# Antibody Fv replacements against an Actinoplanes SnoaL-like domain-containing protein

The target was a SnoaL-like domain-containing protein from Actinoplanes (residues unprefixed): MAEPSGPWRLDDFESKLHEWGPTVPLPGEVYADIKRWITTRTDRPRGNAVLVDGEENVWQAPVTYLPDLDSGLQRVVCAYRIIEAEHRIVCELFAVLPTSIGAEAGP

Starting Fv (heavy chain H: and light chain L:, each numbered sequentially): VH: QVQLVQSGAEVKKPGSSVKVSCKASGGTFNDYAISWVRQAPGQGLEWMGGIIPYNGYTNYAQKFQGRVTITADESTSTAYMELSSLRSEDTAVYYCARQDYYGYTFDSGMDVWGQGTLVTVSS VL: AIRMTQSPSSVSASVGDRVTITCRASQGFFNLLAWYQQKPGRAPKLLISTTSGRQSGVPSRFSGGGSGRGFTLTISSLQLEDFATYYCQQYLYPRLTFGQGTKVEIK

Predicted complex (target, then binder):
């Protein structure tokens, strides 16, 4: 199925990050990485993302790894809904998840 | 065996505060998060907040933000929940419960619960 | 906060019946869902974590399922000791929520 060209409108990413961020005291470099990742959704909404079972066009993707815990074992993940008719992506949430869950289905 | 033992029942007047303790035994206190859950008579379970004793980090349900303070004392393996500005609708059984965690992720539900502490708020 | 809604509120059933309780969420939470059993005057007991992972010592007649926003607890053959109230709970850090409960009554 061909994707419409042009940038997608991003809704609620910055507000959800602002809401969630204080609950997880992440380094400033991690927040900068998250903000850079958010901009990638304007061109490639499905890039490095998987469709979430049991949800209506909700996708989840790894955002960045956490440098100051156990290296490479946890990462920031984002879940978001793609609204095709409006060429728009709505952020559902951010979370910290182990690499064994979050952005991938099981083995 | 792992146990959570809570302080005894309390009767409080409206406007006062209550502090309930939860002592852990038979396990490693710093390996688990401690949550506080209340249950009003005939009602369901309501999560109030929790603490990660290792680093002292807390999170509270929005409903209780500003009224609840959760603390932990690693040297005594004891968590505390203090609820201020008590009202009659705060009459409930207050439970502590532990939860396995890693970083900022819970690995399971709450597997060990305290016996509950009845707090009665009446004039 | 993620709202969790259980149905039914109560069910009357006979020993041997199959009982199914549903739990729906207002948004996704990466299937981090637990089920608890609570008998009158007792603390809750954890039955299931991660949607379908049965805790040690929990009888095999209890099974969990679902994904995304819709989840079930099934008791395949109800026993007398299963008379209790059942709660679902999402446990996505940092804020957790319980469903309102389902009372299973012996007919």
């Amino acid at each position: 199925m061909a994707e419409p060209s042009g940038p997608w409108r991003l809704d609620d990413f910055e507000s959800k990050l602002h809401e969630w961020g204080p609950t997880v005291p992440l380094p400033g470099e991690v927040y900068a990485d998250i903000k850079r990742w958010i901009t990638t959704r304007t061109d490639r909404p499905r890039g490095n993302a998987v469709l979430v079972d049991g949800e209506e066009n909700v996708w989840q993707a790894p955002v960045t790894y956490l440098p100051d815990l156990d290296s490479g074992l946890q990462r920031v993940v984002c879940a978001y809904r793609i609204i095709e008719a409006e060429h728009r992506i709505v952020c559902e949430l951010f979370a910290v998840l182990p690499t064994s869950i979050g952005a991938e289905a099981g083995p | 065996q792992v146990q959570l033992v809570q302080s005894g029942a309390e009767v409080k007047k409206p406007g006062s505060s209550v502090k309930v303790s939860c002592k852990a035994s038979g396990g490693t206190f710093n390996d688990y998060a401690i949550s506080w859950v209340r249950q009003a008579p005939g009602q369901g379970l309501e999560w109030m907040g929790g603490i990660i004793p290792y680093n002292g980090y807390t999170n509270y349900a929005q409903k209780f933000q500003g009224r609840v303070t959760i603390t932990a004392d690693e040297s005594t393996s004891t968590a505390y929940m203090e609820l201020s500005s008590l009202r009659s609708e705060d009459t409930a059984v207050y439970y502590c419960a532990r939860q396995d965690y890693y970083g900022y992720t819970f690995d399971s539900g709450m597997d060990v619960w305290g016996q509950g502490t009845l707090v009665t708020v009446s004039s | 906060a993620i709202r969790m809604t259980q149905s039914p509120s109560s069910v009357s059933a006979s020993v041997g019946d199959r009982v199914t309780i549903t739990c729906r969420a207002s948004q996704g939470f990466f299937n981090l869902l637990a089920w608890y059993q609570q008998k009158p005057g007792r603390a809750p007991k954890l039955l299931i974590s991660t949607t379908s992972g049965r805790q040690s010592g929990v009888p095999s007649r209890f099974s969990g399922g679902g994904s995304g926003r819709g989840f079930t607890l099934t008791i395949s053959s109800l026993q007398l000791e299963d008379f209790a109230t059942y709660y679902c709970q999402q446990y996505l850090y940092p804020r957790l929520t319980f469903g309102q409960g389902t009372k299973v009554e012996i007919k």

All structures and effects on binding were computed, not measured, and reflect how a structure prediction model judged the interface.

## Round 1: H:Phe103, H:Val104 and L:Leu94

Phenylalanine in place of H:Gly103, valine in place of H:Tyr104 and leucine in place of L:Pro94 ranked far worse than the starting design. The tyrosine had rested on Val24, Pro25 and Val96, and the proline on Thr23. Valine may have been too short for that nonpolar patch, but the variant could not be placed reliably.

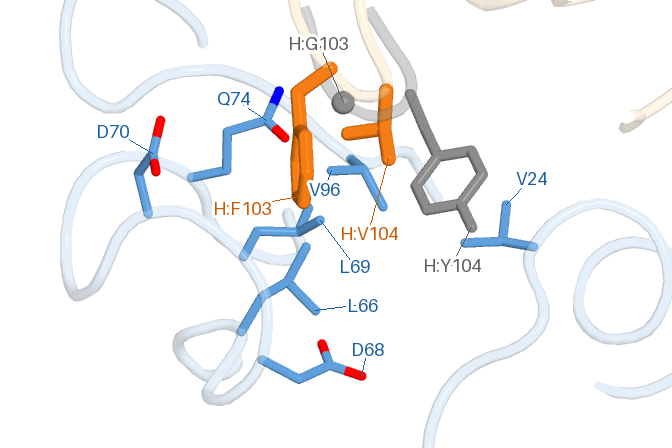
H:Val104 and H:Phe103 overlaid on the earlier pose near Val24, Gln74 and Val96, with old side chains gray, new ones orange and target residues blue. Each close-up shows one of several predicted models, with close polar atoms joined by dashes; the description keeps to bonds found in a majority of the models.

## Round 2: H:Leu102, L:Leu30 and L:Asn92

Leucine in place of both H:Tyr102 and L:Phe30, with asparagine in place of L:Leu92, was computed to be strongly unfavorable. L:Phe30 had covered a largely hydrophobic surface including Val77, Ala79, Leu93 and Leu97, while L:Leu92 met Leu93 and Ala95. Smaller or more polar side chains plausibly covered it less well, although no dependable complex emerged.

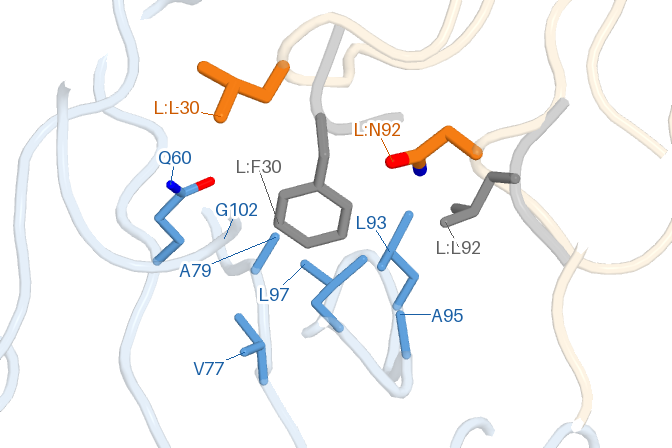
L:Leu30 and L:Asn92 overlaid on the earlier pose near Val77, Leu93 and Ala95.

## Round 3: H:Asp104, L:Pro28 and L:Trp30

With aspartate in place of H:Tyr104, proline in place of L:Gly28 and tryptophan in place of L:Phe30, the Fv was much less likely to bind, by the model. Its position was uncertain. Possible causes included a charge beside Val24 and Val96, a stiffened light-chain loop and an oversized ring.

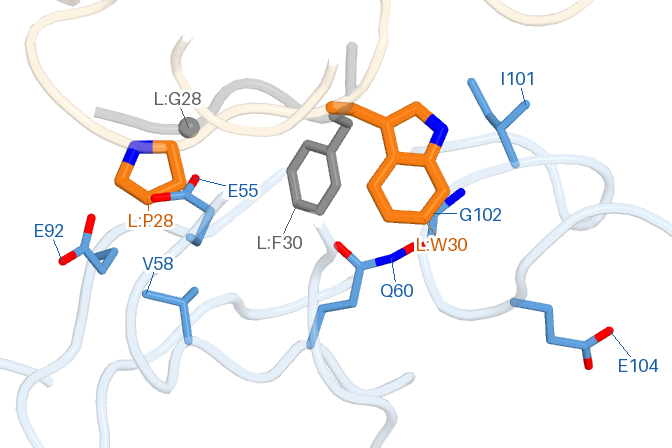
L:Trp30 and L:Pro28 overlaid on the earlier pose near Glu55, Gln60 and Ile101.

## Round 4: H:Leu59 and H:Asn103

Leucine in place of H:Asn59 and asparagine in place of H:Gly103 were far inferior by the score. The original residues had only grazed Thr23 and Gln74, respectively, and the variant lacked a trustworthy pose, so contacts did not explain the drop. Together with round 1, it hinted that the loop needed glycine's backbone freedom.

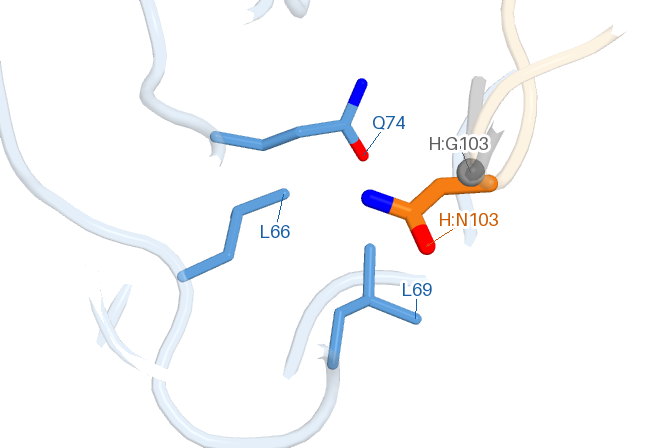
H:Asn103 overlaid on the earlier pose near Leu66, Leu69 and Gln74.

## Round 5: H:Ile57 and L:Leu28

Isoleucine in place of H:Tyr57 and leucine in place of L:Gly28 ranked better, and this variant succeeded the starting design as the running best. Leucine packed against Glu55, Glu92 and Leu93, which glycine had scarcely reached. Isoleucine made no lasting contact, forfeiting the tyrosine's hydrogen bonds to the Pro22 and Thr23 backbone, and L:Arg69 lost its salt bridge to Glu92. The added packing may have outweighed these losses.

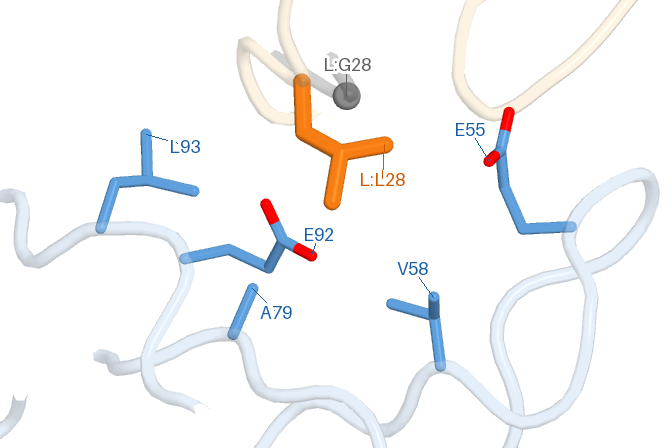
L:Leu28 beside Glu55, Glu92 and Leu93.

## Round 6: H:Leu102 and H:Phe104

Leucine in place of H:Tyr102 and phenylalanine in place of H:Tyr104 left the ranking about level. H:Leu102 gave up contacts with Leu69, Asp70 and Leu73 but kept its backbone hydrogen bond to Gln74. H:Phe104 retained Val24, Pro25 and Val96 and added Leu26, suggesting that the ring mattered more than the hydroxyl.

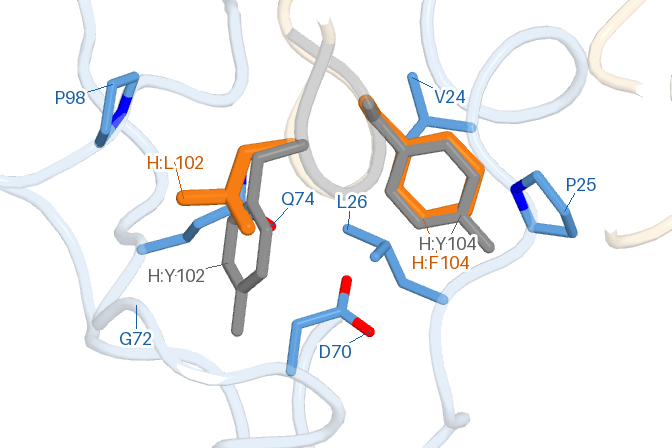
H:Phe104 and H:Leu102 with Val24, Pro25, Leu26 and Gln74.

## Round 7: H:Met105 and L:Asn93

Methionine in place of H:Thr105 and asparagine in place of L:Tyr93 were computed to be roughly neutral. Methionine traded hydrogen bonds to Gln74 and the Val96 backbone for packing along Gln74, Val96, Leu97 and Pro98. Asparagine lost the tyrosine's contact with Val24, so gains and losses may have cancelled.

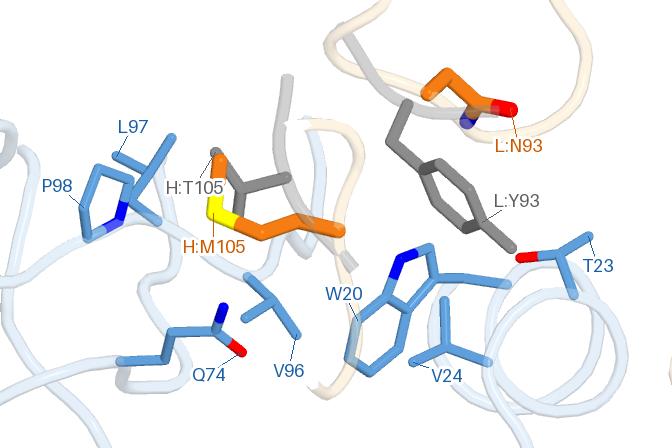
H:Met105 and L:Asn93 with Trp20, Val24, Val96 and Pro98.

## Round 8: L:Lys28, L:Thr32 and L:Ala94

Lysine in place of L:Leu28, threonine in place of L:Leu32 and alanine in place of L:Pro94 ranked far below the running best. No credible pose was obtained. The replacements may have disturbed the packing of L:Leu28 around Leu93 and of L:Pro94 on Thr23, whereas L:Leu32 had only brushed Leu97 and Ile101.

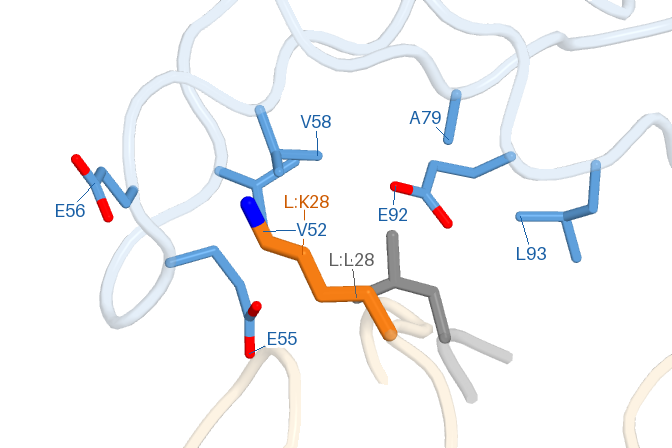
L:Lys28 overlaid on the earlier pose near Glu55, Glu92 and Leu93.

## Round 9: H:Phe104 and L:Ser32

Phenylalanine in place of H:Tyr104 with serine in place of L:Leu32 made binding much less likely, by the model. The geometry of the complex was unresolved. Because the phenylalanine had been tolerated in round 6, serine was the likelier cause, though the leucine's marginal contacts did not explain so large an effect.

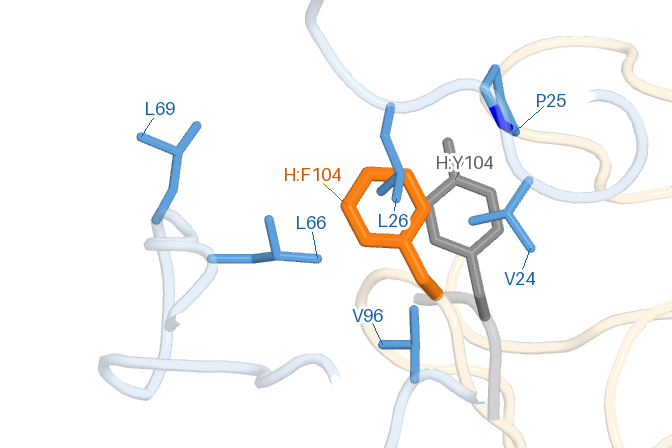
H:Phe104 among Val24, Pro25, Leu66 and Val96.

## Round 10: H:Ile105, H:Leu107 and L:Ile92

Isoleucine in place of both H:Thr105 and L:Leu92, with leucine in place of H:Asp107, was inferior by the score. H:Ile105 exchanged threonine's hydrogen bonds for packing, much as methionine had, and H:Tyr102 stopped packing against Gln74. The other two positions hardly met the target before or after, leaving the cause unclear.

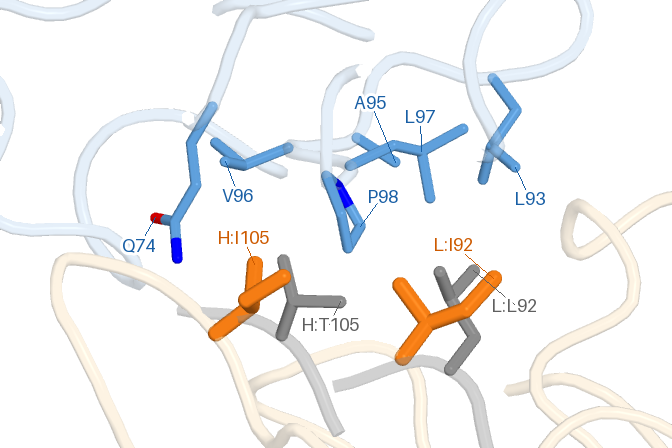
H:Ile105 and L:Ile92 with Gln74, Leu93, Ala95 and Pro98.

## Round 11: H:Asn104, L:Asp30 and L:Lys94

Asparagine in place of H:Tyr104, aspartate in place of L:Phe30 and lysine in place of L:Pro94 were computed to be highly unfavorable. The Fv adopted a different pose, with H:Asn104 against Trp37, L:Asp30 against Leu73 and L:Lys94 in a salt bridge with Asp33. Exchanging two aromatic rings for small polar groups probably removed the hydrophobic anchors of the original pose.

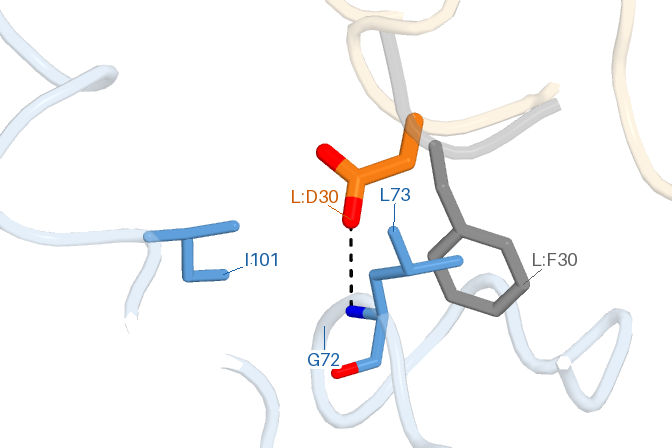
L:Asp30 near Gly72, Leu73 and Ile101, with the old binder overlaid on the new pose.

## Round 12: H:Arg102 and L:Asn28

Arginine in place of H:Tyr102 and asparagine in place of L:Leu28 ranked about even with the running best. Arginine preserved only the backbone hydrogen bond to Gln74, again suggesting a tolerant position. Asparagine sat loosely near Glu55 and Leu93, and new packing elsewhere, including H:Tyr104 on Leu66, may have compensated.

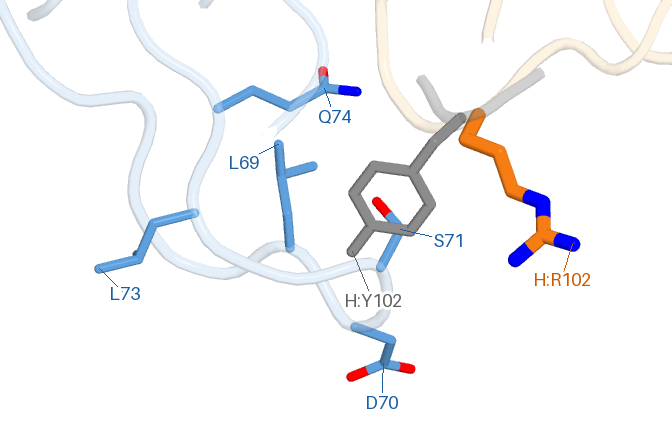
H:Arg102 beside Leu69, Asp70 and Gln74.

## Round 13: H:His57, H:Ile105 and L:Arg32

Histidine in place of H:Ile57, isoleucine in place of H:Thr105 and arginine in place of L:Leu32 were superior by the score to the round 5 design, and all were carried forward. In a shifted pose, histidine restored hydrogen bonds to the Pro22 and Thr23 backbone and lay against Thr23 and Pro25. H:Asn59 also engaged Thr23, H:Ile105 covered Gln74, Val96 and Pro98, and L:Arg32 reached Pro98. Since H:Ile105 had also appeared in the unfavorable round 10, histidine and arginine were plausible contributors, but neither was tested alone.

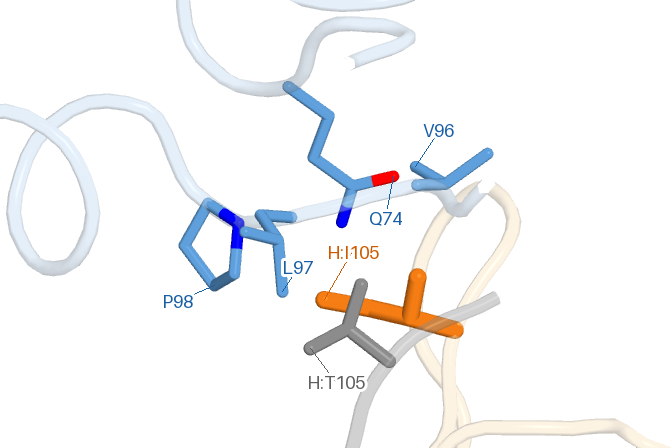
H:Ile105 with Gln74, Val96, Leu97 and Pro98.

## Round 14: H:Leu102, L:Lys28 and L:Val32

Leucine in place of H:Tyr102, lysine in place of L:Leu28 and valine in place of L:Arg32 ranked far worse than the new running best. Lysine formed a salt bridge with Glu55, but valine lost the arginine's contact with Pro98. The pose moved and H:His57 lost its hydrogen bonds, which the new charge pair apparently could not offset.

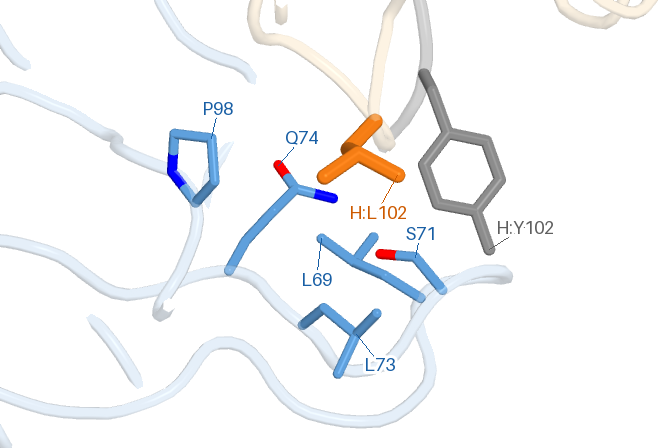
H:Leu102 near Ser71, Gln74 and Pro98.

## Round 15: L:Ser32 and L:Trp93

With serine in place of L:Arg32 and tryptophan in place of L:Tyr93, the model rated binding far less likely. Serine made no persistent contact, and tryptophan exchanged packing on Leu93 for a hydrogen bond to the Thr23 backbone. H:His57 lost its bond to Pro22 and H:Asn59 released Thr23, perhaps because the larger ring intruded there.

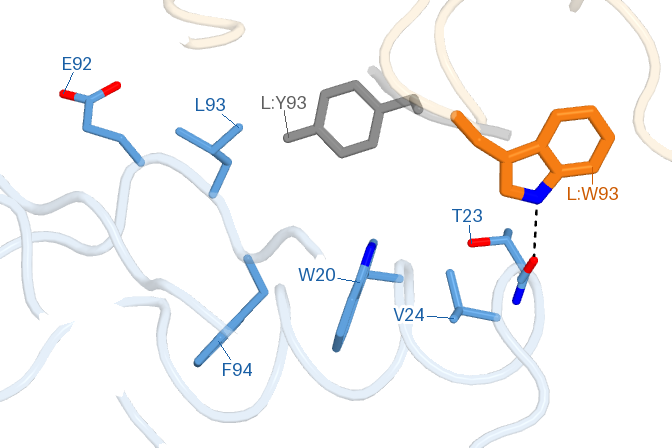
L:Trp93 with Trp20, Thr23, Val24 and Leu93.

## Round 16: L:Tyr28 and L:Ala92

Tyrosine in place of L:Leu28 and alanine in place of L:Leu92 were computed to be very unfavorable. Tyrosine met Val52, Glu55 and Ala79 and hydrogen-bonded to Gln60 but left Leu93, while alanine barely reached Ala95. Covering the strand that carried Leu93 and Ala95 may have mattered more than the new contacts.

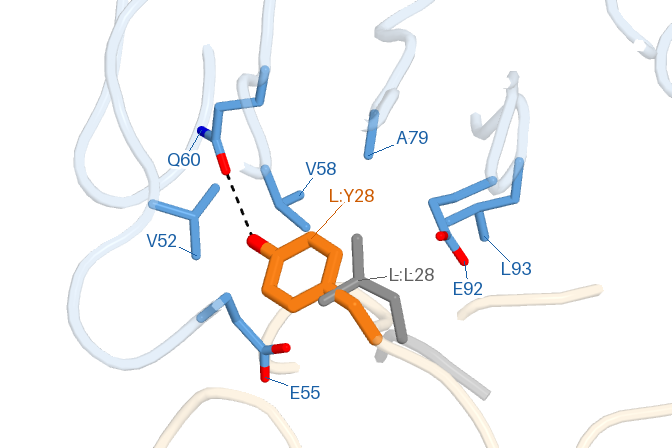
L:Tyr28 among Val52, Glu55, Gln60 and Ala79.

## Round 17: H:Tyr55, L:Lys32 and L:Tyr94

Tyrosine in place of both H:Asn55 and L:Pro94, with lysine in place of L:Arg32, ranked worse. H:Tyr55 gained packing on Pro25 and L:Tyr94 maintained contact with Thr23, but lysine lost the arginine's hold on Pro98. Positive charge alone therefore seemed insufficient to reproduce that contact.

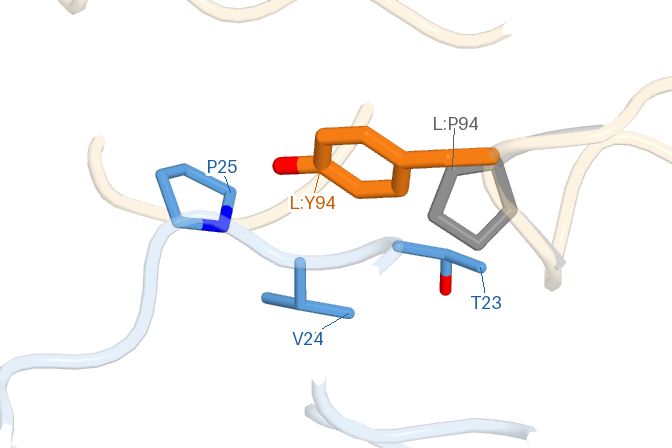
L:Tyr94 beside Thr23, Val24 and Pro25.

## Round 18: H:Phe57, L:Gly28 and L:Val93

Phenylalanine in place of H:His57, glycine in place of L:Leu28 and valine in place of L:Tyr93 proved greatly inferior by the score. Phenylalanine lay on Thr23, Val24 and Pro25 but lacked histidine's hydrogen-bonding atoms. Glycine surrendered packing on Glu55 and Leu93, and valine met Ala95 instead of Leu93. As the pose shifted, H:Tyr104 came away from Val24, Leu26 and Pro27, probably compounding the loss.

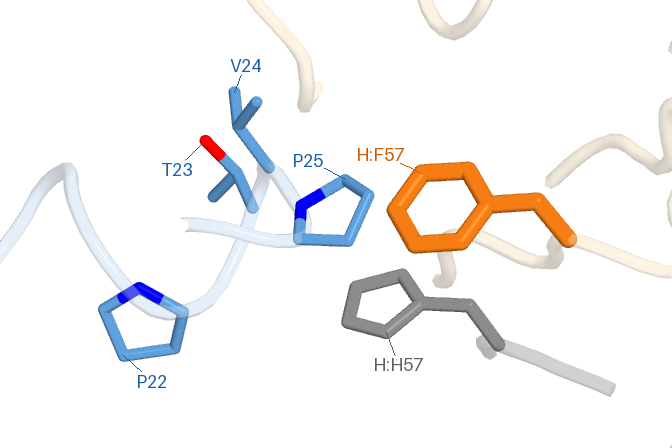
H:Phe57 with Pro22, Thr23, Val24 and Pro25.

## The final design and the target's preferences

The round 13 design was the overall best and ranked far better than the start. It carried H:His57, H:Ile105, L:Leu28 and L:Arg32, and its interface was predicted with confidence.

Final sequence: VH: QVQLVQSGAEVKKPGSSVKVSCKASGGTFNDYAISWVRQAPGQGLEWMGGIIPYNGHTNYAQKFQGRVTITADESTSTAYMELSSLRSEDTAVYYCARQDYYGYIFDSGMDVWGQGTLVTVSS VL: AIRMTQSPSSVSASVGDRVTITCRASQLFFNRLAWYQQKPGRAPKLLISTTSGRQSGVPSRFSGGGSGRGFTLTISSLQLEDFATYYCQQYLYPRLTFGQGTKVEIK

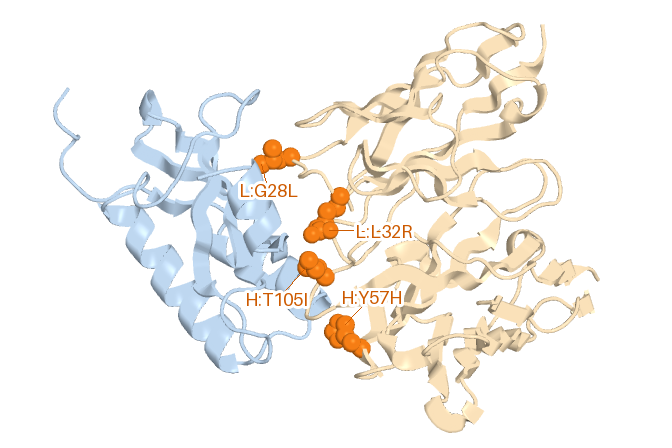
The whole final complex, with the target pale blue, the binder pale orange and side chains that differ from the start as orange spheres.

Because replacements always came in groups, preferences at single positions remained inferences. The predictions favored two aromatic anchors: H:Tyr104 on the nonpolar patch around Val24, Pro25 and Val96, and L:Phe30 on Gln60, Leu93 and Leu97. Around these they favored medium-sized aliphatic side chains, with L:Leu28 at Leu93, L:Leu92 at Ala95 and, less certainly, H:Ile105 at Val96 and Pro98. They also favored a hydrogen-bonding ring, H:His57, facing the Pro22 and Thr23 backbone, and the long L:Arg32 at Pro98. H:Asn59 at Thr23 and the salt bridge from L:Arg69 to Glu55 added polar support, while H:Tyr102, which bonded to Gln74 through its backbone, could tolerate other side chains.

The predictions disfavored designs with small or polar residues in place of the aromatic anchors, tryptophan in place of L:Phe30, short side chains in place of L:Arg32, lysine or tyrosine in place of L:Leu28, or any tested replacement of H:Gly103 or L:Pro94. New salt bridges or hydrogen bonds did not rescue those designs.